The target was a DUF86 domain-containing protein from Cyanophyceae, with this sequence: MEIEIQKYLYDVQQACELISEFIAGQSFESYRTNPLLSSAVERQFITIGEALNQAIKRSPDLSQQIADARKIVDFRNLLTHSYGAISDAVVWDIIQTSLPRLTADVDQLMGSNL

Its site was mostly helical. Phe75, Leu78 and Val90 offered a hydrophobic surface, bordered by Lys71, Asp74 and a loop running from Gly84 to Ser87, while Asp93 lay near Phe28, Ala89 and Trp92.

The starting design was an 83-residue minibinder: SKEEIIRELEKELIHHAEQLMQMQSSEKDKKKAKKILKKIKKQYKEGDFDVVKTIEELKKLADEAGAKTSREFLEEKAELVKQ

The two are predicted to dock like this:
């Protein structure tokens, strides 16, 4: 695996870990009523989308090895100026459904001899 | 005003529909969501937006995407509108 791709995947891995740490012990209600927490999570998803996009540009095969890769790259569109709690609900759903799979896929890629 | 509150909810539902479209797993489901989005945007512009029907359509989109938090929140919105 090319060294630049390894750096981008490392950035994704670190951002996923930070989101998991930020939301540990939190509920949707505590998330949506804490703008410091929601902003920190959104920042990490922006990092994820940018880094993953760069990795895929360099190795398009990654889009097949990472489940929902295009959805995750495009997640930044979901973070446009919010319409209140409805937007927070979608972000929380992505945390619960897509984040664990992304973490597992990136961990596997990073552990398979970079 | 009540009218301003309703117009704001309509815009929020349109934005939520855009988000749910991006969450769909299949191209078939994404195309379905896109048709709904185009329809409710037109209804908003023409002033015949059906909030109750739109919430029900978005709940189905949330179910298809596995978006359980979104579905529950849409259910809450539906109950508030009935009051």
């Amino acid at each position: 695996m090319e060294i630049e791709i390894q750096k981008y995947l490392y950035d994704v891995q670190q951002a996923c870990e930070l989101i998991s740490e930020f939301i540990a012990g939190q509920s949707f209600e505590s998330y949506r009523t804490n703008p410091l927490l929601s902003s920190a999570v959104e920042r990490q998803f922006i990092t994820i989308g940018e880094a993953l996009n760069q990795a895929i540009k360099r190795s398009p095969d990654l889009s097949q090895q990472i489940a929902d890769a295009r959805k995750i790259v495009d997640f930044r569109n979901l973070l446009t100026h919010s319409y209140g709690a409805i937007s927070d609900a979608v972000v929380w759903d992505i945390i619960q459904t897509s984040l664990p799979r992304l973490t597992a896929d990136v961990d596997q890629l990073m552990g398979s001899n970079l | 005003s009540k009218e301003e509150i309703i117009r704001e909810l309509e815009k929020e539902l349109i934005h939520h529909a855009e988000q749910l479209m991006q969450m769909q797993s299949s191209e078939k489901d994404k195309k379905k969501a896109k048709k709904i989005l185009k329809k409710i945007k037109k209804q908003y512009k023409e002033g015949d937006f059906d909030v109750v029907k739109t919430i029900e359509e978005l709940k189905k989109l949330a179910d298809e995407a596995g978006a359980k938090t979104s579905r529950e929140f849409l259910e809450e919105k539906a109950e508030l509108v009935k009051q």

It met the site mainly through helices 1 and 4. All structures and effects on binding were computed, and none was tested by experiment. Each variant was made from, and compared with, the best design so far, called the reference.

The His15Asp/Gln22Val/Ser70Ala variant was predicted to associate far more readily than the starting design and became the reference. In helix 1, Gln22 had rested on the target's Leu78, whereas the branched, nonpolar valine also reached Asp74 and Phe75. Binder position 15 remained peripheral. In helix 4, Ala70 gave up serine's side-chain hydrogen bond to the target's Asp93 but kept the backbone one.

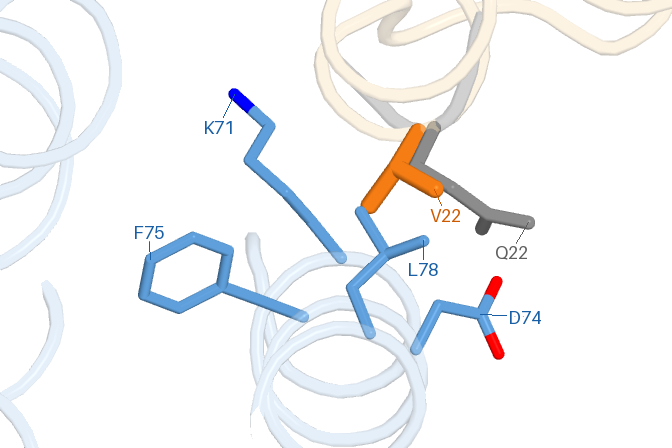
Gln22Val, with the old side chain in gray, the new in orange, and target residues Lys71, Asp74, Phe75 and Leu78 in blue. Throughout, dashed lines are the polar contacts of just the one model drawn; the discussion ignores those that don't recur across predictions.

Ser25Asp/Ala67Leu looked like an improvement in the predictions and was carried forward. Both replacements lay in binder loops. Ser25 had only grazed the target's Lys71, and aspartate formed a salt bridge with it, while leucine lay against the target's Asp93 as alanine had. Either change may have helped.

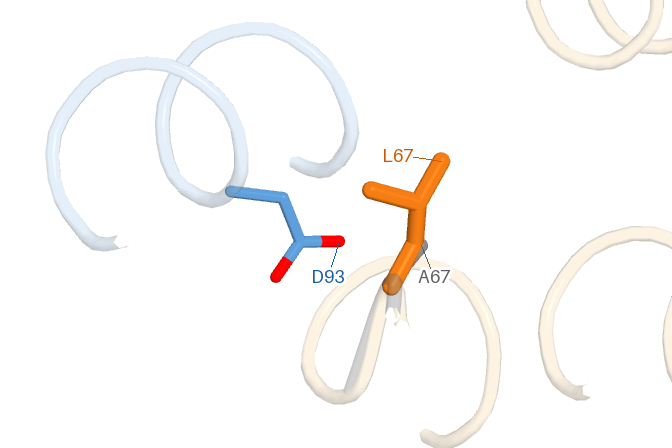
Ala67Leu beside the target's Asp93.

With Ala70Leu on the binder, predicted affinity decreased, and the reference stood. Leucine kept the backbone bond to the target's Asp93 and added packing against Ala89 and Val90, but the binder's Asp15 lost its recently acquired hold on the target loop. The extra bulk may have shifted the binder.

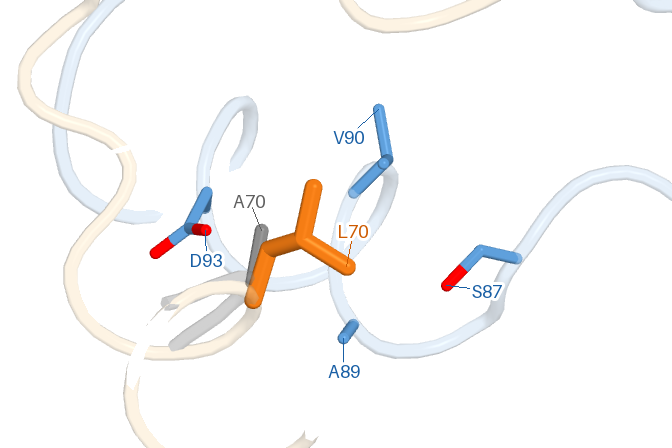
Ala70Leu among target residues Ser87, Ala89, Val90 and Asp93.

Gln19Tyr/Thr69Leu/Ala70Gln was expected to associate far less readily than the reference. In helix 1, Gln19 had hydrogen-bonded to the target backbone at Ala85 and Ser87; tyrosine bonded to Asp93 instead. In helix 4, Leu69 lacked threonine's bonds to the target's Asp93, and a new bond from Gln70 to the target backbone at Ala89 apparently did not compensate.

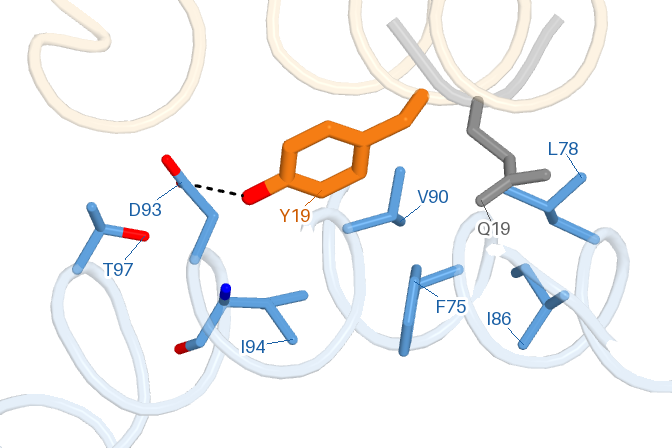
Gln19Tyr with target residues including Phe75, Val90, Asp93 and Ile94.

Lys68Pro looked like a wash for predicted binding and was not kept. Proline has no amide hydrogen, and the backbone bond from this helix 4 position to the target's Asp93 disappeared. A new salt bridge between the binder's Glu76 and the target's Arg32 may have offset the loss.

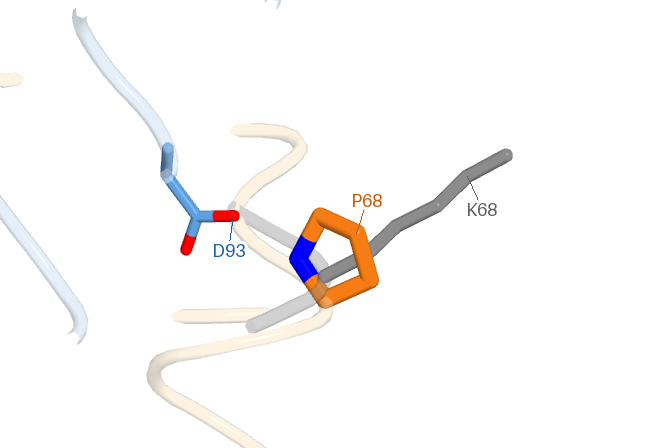
Lys68Pro near the target's Asp93.

For Ala65Thr/Leu67Ala/Phe73Arg, computed affinity fell sharply relative to the reference. Phe73 in helix 4 had leaned on the target's Ala89; arginine met Phe28 instead and came close to Arg32, suggesting repulsion between positive charges. Binder position 65, in helix 3, stayed off the interface, and position 67 still touched the target's Asp93.

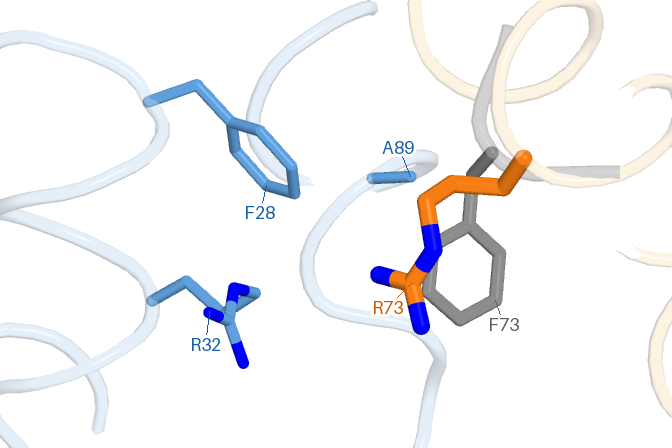
Phe73Arg with target residues Phe28, Arg32 and Ala89.

The Asp15Gln/Gln19Ala variant was predicted to associate much less readily. Both helix 1 positions lost their hydrogen bonds to the backbone of the target loop. Alanine also retained only the target's Val90 from a packing surface that had included Phe75, Leu78 and Ile86, so lost bonds and lost packing probably both mattered.

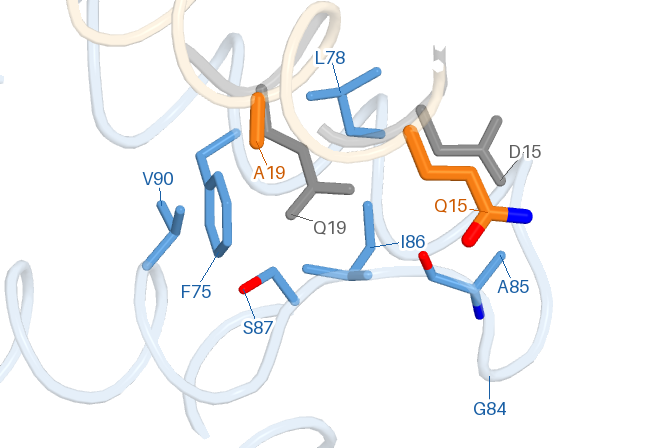
Gln19Ala and Asp15Gln with the target's Phe75, Leu78, Val90 and loop from Gly84 to Ser87.

Ile5Lys/Val22Phe/Val52Leu looked like a large step backward in the models. Binder positions 5 and 52, in helices 1 and 3, made no lasting target contact before or after. Phenylalanine kept the target's Leu78 but lost Asp74 and Phe75, perhaps because its ring could not fit where valine had.

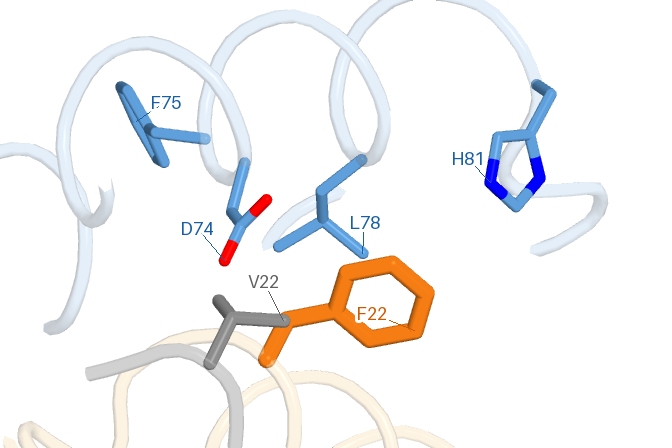
Val22Phe with target residues Asp74, Phe75, Leu78 and His81.

With Glu18Tyr in helix 1, predicted affinity dropped far below that of the reference. Tyrosine kept glutamate's contact with the target's Leu78 and added Tyr83. However, the binder's Gln19 and Val22 both came away from the target's Phe75, suggesting that a gain at the rim had disturbed the central packing.

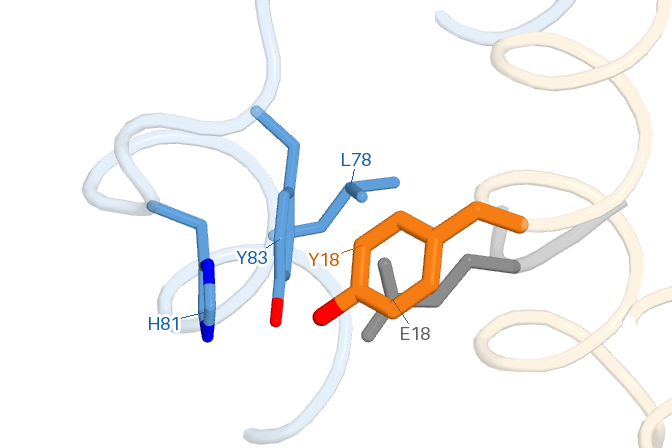
Glu18Tyr with target residues Leu78, His81 and Tyr83.

His16Tyr/Gln24Tyr was modelled as associating far less readily. In helix 1, Tyr16 added the target's Val90 to histidine's contact with Ser87, while binder loop position 24 lost a faint contact with the target's Lys71. The binder's Asp15 and Glu18 let go of the target loop and Leu78, respectively, possibly to accommodate the larger ring.

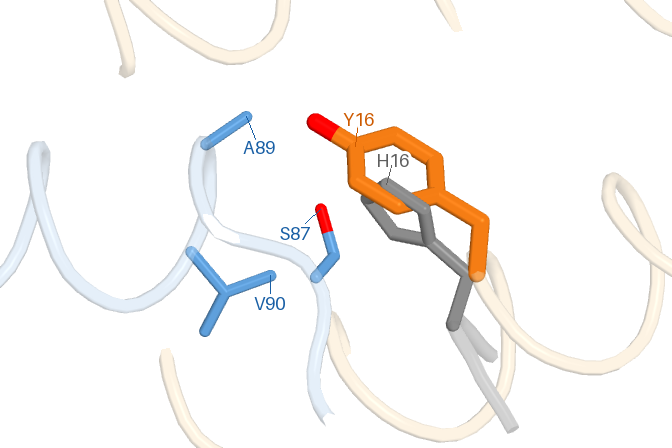
His16Tyr with target residues Ser87, Ala89 and Val90.

Asp15Ile/Ala70Asn looked like a step backward for predicted binding. Unlike alanine, asparagine made side-chain hydrogen bonds to the target's Asp93 and Ala89 backbone. Isoleucine, however, could not replace aspartate's bond to the target's Ala85, and the binder's Gln19 lost packing against the target's Phe75 and Val90. The losses apparently outweighed the gains.

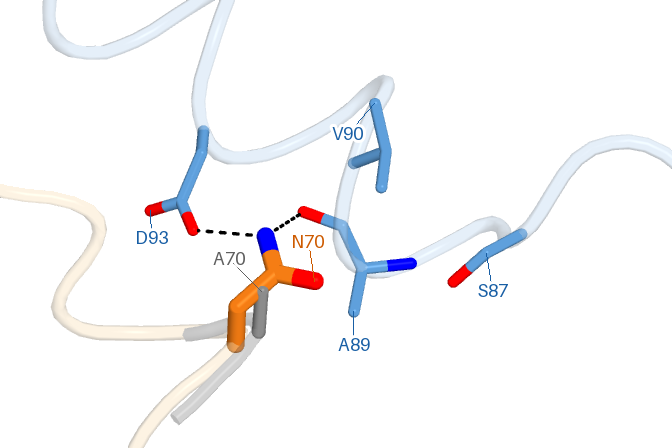
Ala70Asn among target residues Ser87, Ala89, Val90 and Asp93.

With Val22Gln, computed affinity decreased steeply. The restored glutamine only brushed the target's Asp74, where valine had nestled against Asp74, Phe75 and Leu78. This reversal isolated one of the replacements in the first variant and supported the inference that a compact hydrophobic side chain suited this patch.

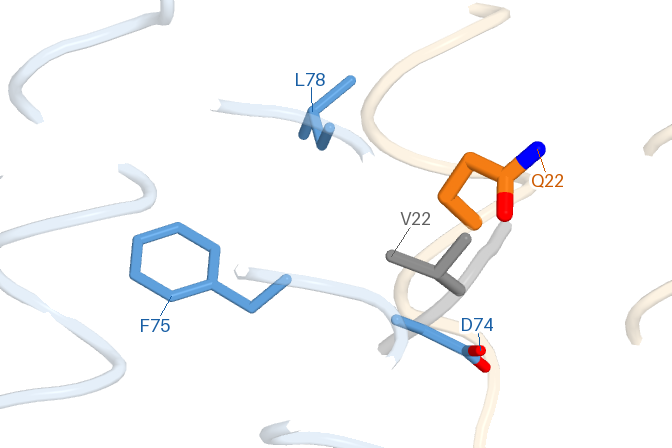
Val22Gln with target residues Asp74, Phe75 and Leu78.

The Glu18Ser variant was predicted to associate about as readily as the reference and was not adopted. The short serine scarcely reached the target's Leu78, on which glutamate had rested. That contact may have been dispensable, or balanced by a salt bridge gained between the binder's Glu76 and the target's Arg32.

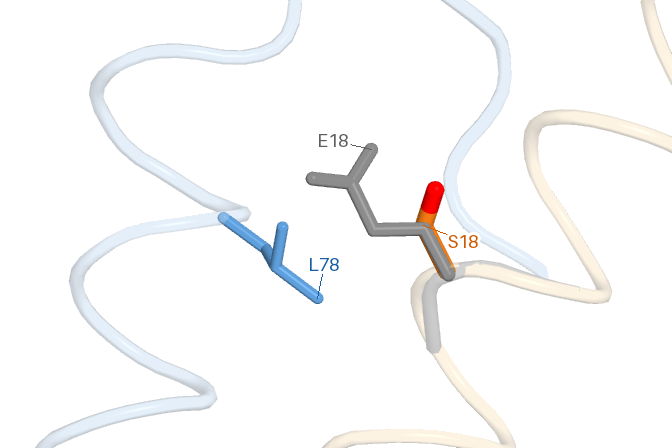
Glu18Ser near the target's Leu78.

Lys11Glu looked like a wash in the calculations, leaving the reference unchanged. Neither side chain at this helix 1 position engaged the target steadily, which probably explained why reversing the charge mattered so little.

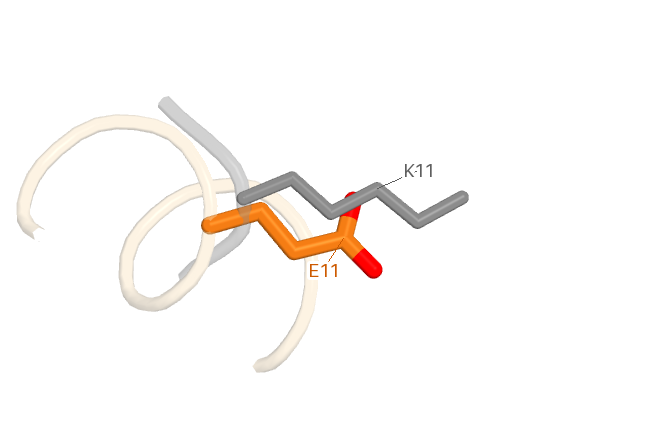
Lys11Glu, with no target residue close enough to be drawn.

With His16Ile in helix 1, predicted affinity increased, and this variant became the reference. Histidine had packed against the target's Ser87, which isoleucine merely skimmed. The binder's Phe73 gained contact with the target's Arg32, but the contacts did not clearly explain the result.

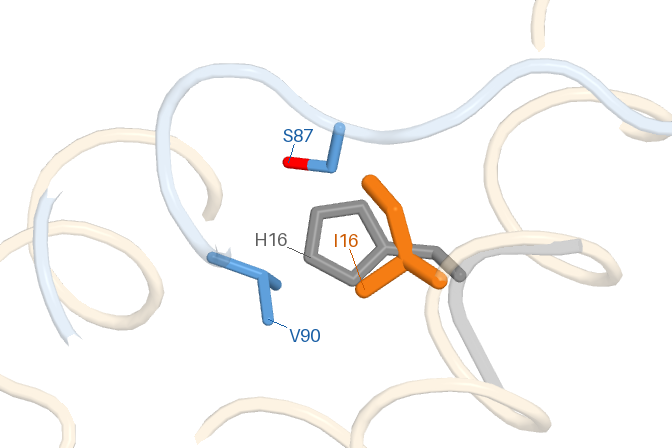
His16Ile with target residues Ser87 and Val90.

Asp15Leu/Gln19Glu/Val22Phe was expected to associate far less readily than the new reference. Binder positions 15 and 19 both lost their bonds to the target backbone at Ala85, and positions 19 and 22 left the target's Phe75. Glutamate still bonded to the target backbone at Ser87, but it lacked glutamine's hydrogen-bond donor, which may have contributed.

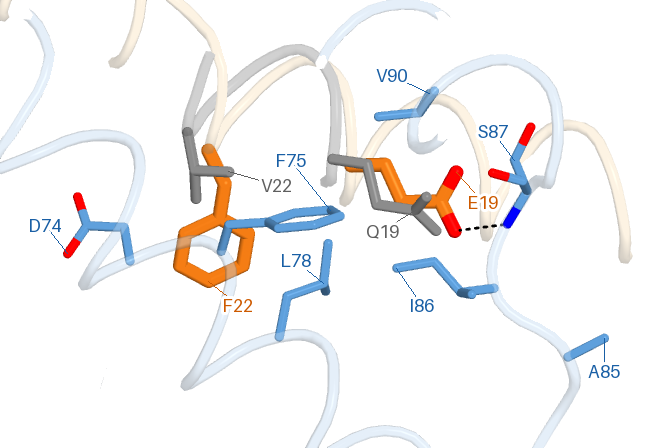
Gln19Glu and Val22Phe with target residues including Phe75, Leu78, Ala85 and Ser87.

Asp15Gln/Met21Phe looked like a step backward in the predictions. Glutamine still touched the target's Ala85 but lost aspartate's hydrogen bond there and its packing against Gly84. Position 21 in helix 1 stayed clear of the target, though an indirect effect was possible, and the binder's Lys30 lost a salt bridge with the target's Asp74.

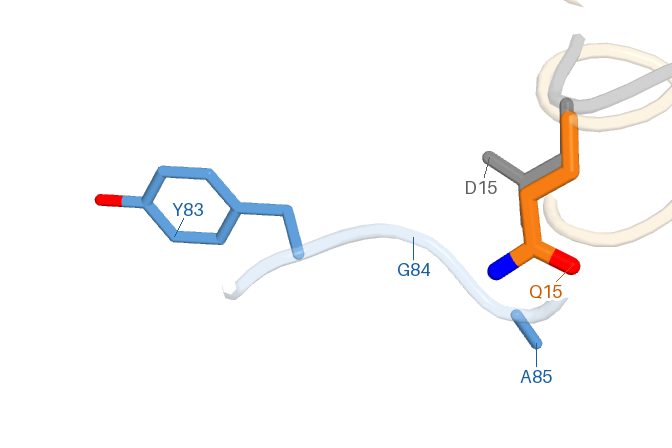
Asp15Gln with target residues Tyr83, Gly84 and Ala85.

The best design overall carried His15Asp/His16Ile/Gln22Val/Ser25Asp/Ala67Leu/Ser70Ala. It had a confidently modelled interface and was predicted to bind far better than the starting design.

Its sequence was: SKEEIIRELEKELIDIAEQLMVMQDSEKDKKKAKKILKKIKKQYKEGDFDVVKTIEELKKLADEAGLKTAREFLEEKAELVKQ

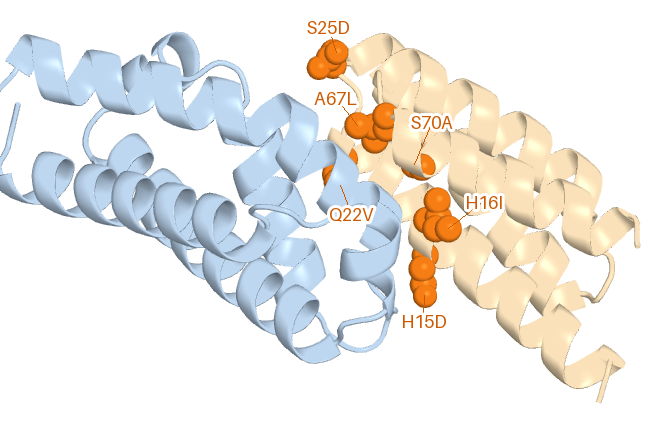
The final complex, with the target in pale blue, the binder in pale orange and side chains that differ from the start as orange spheres.

On binder helix 1, the predictions favored a compact hydrophobic valine at 22 against the target's Phe75 and Leu78, and isoleucine over histidine at 16. They also favored Asp15 and Gln19, polar side chains that bonded to the backbone of the target loop, although these positions were only changed in combinations. On helix 4, the favored arrangement held the target's Asp93 with the backbone of residues 68 to 70 and the hydroxyl of Thr69, leaving a small alanine at 70. Around the edge, the binder's Asp25, Lys30 and Glu76 paired with the target's oppositely charged Lys71, Asp74 and Arg32.

The predictions disfavored glutamine at binder position 22, tyrosine at 18 and leucine at 70. Less certainly, because other replacements came with them, they argued against tyrosine at 16, phenylalanine at 22 and a positive charge at 73 near the target's Arg32. Larger side chains that added contacts of their own tended to lower predicted affinity when helix 1 lost its existing ones.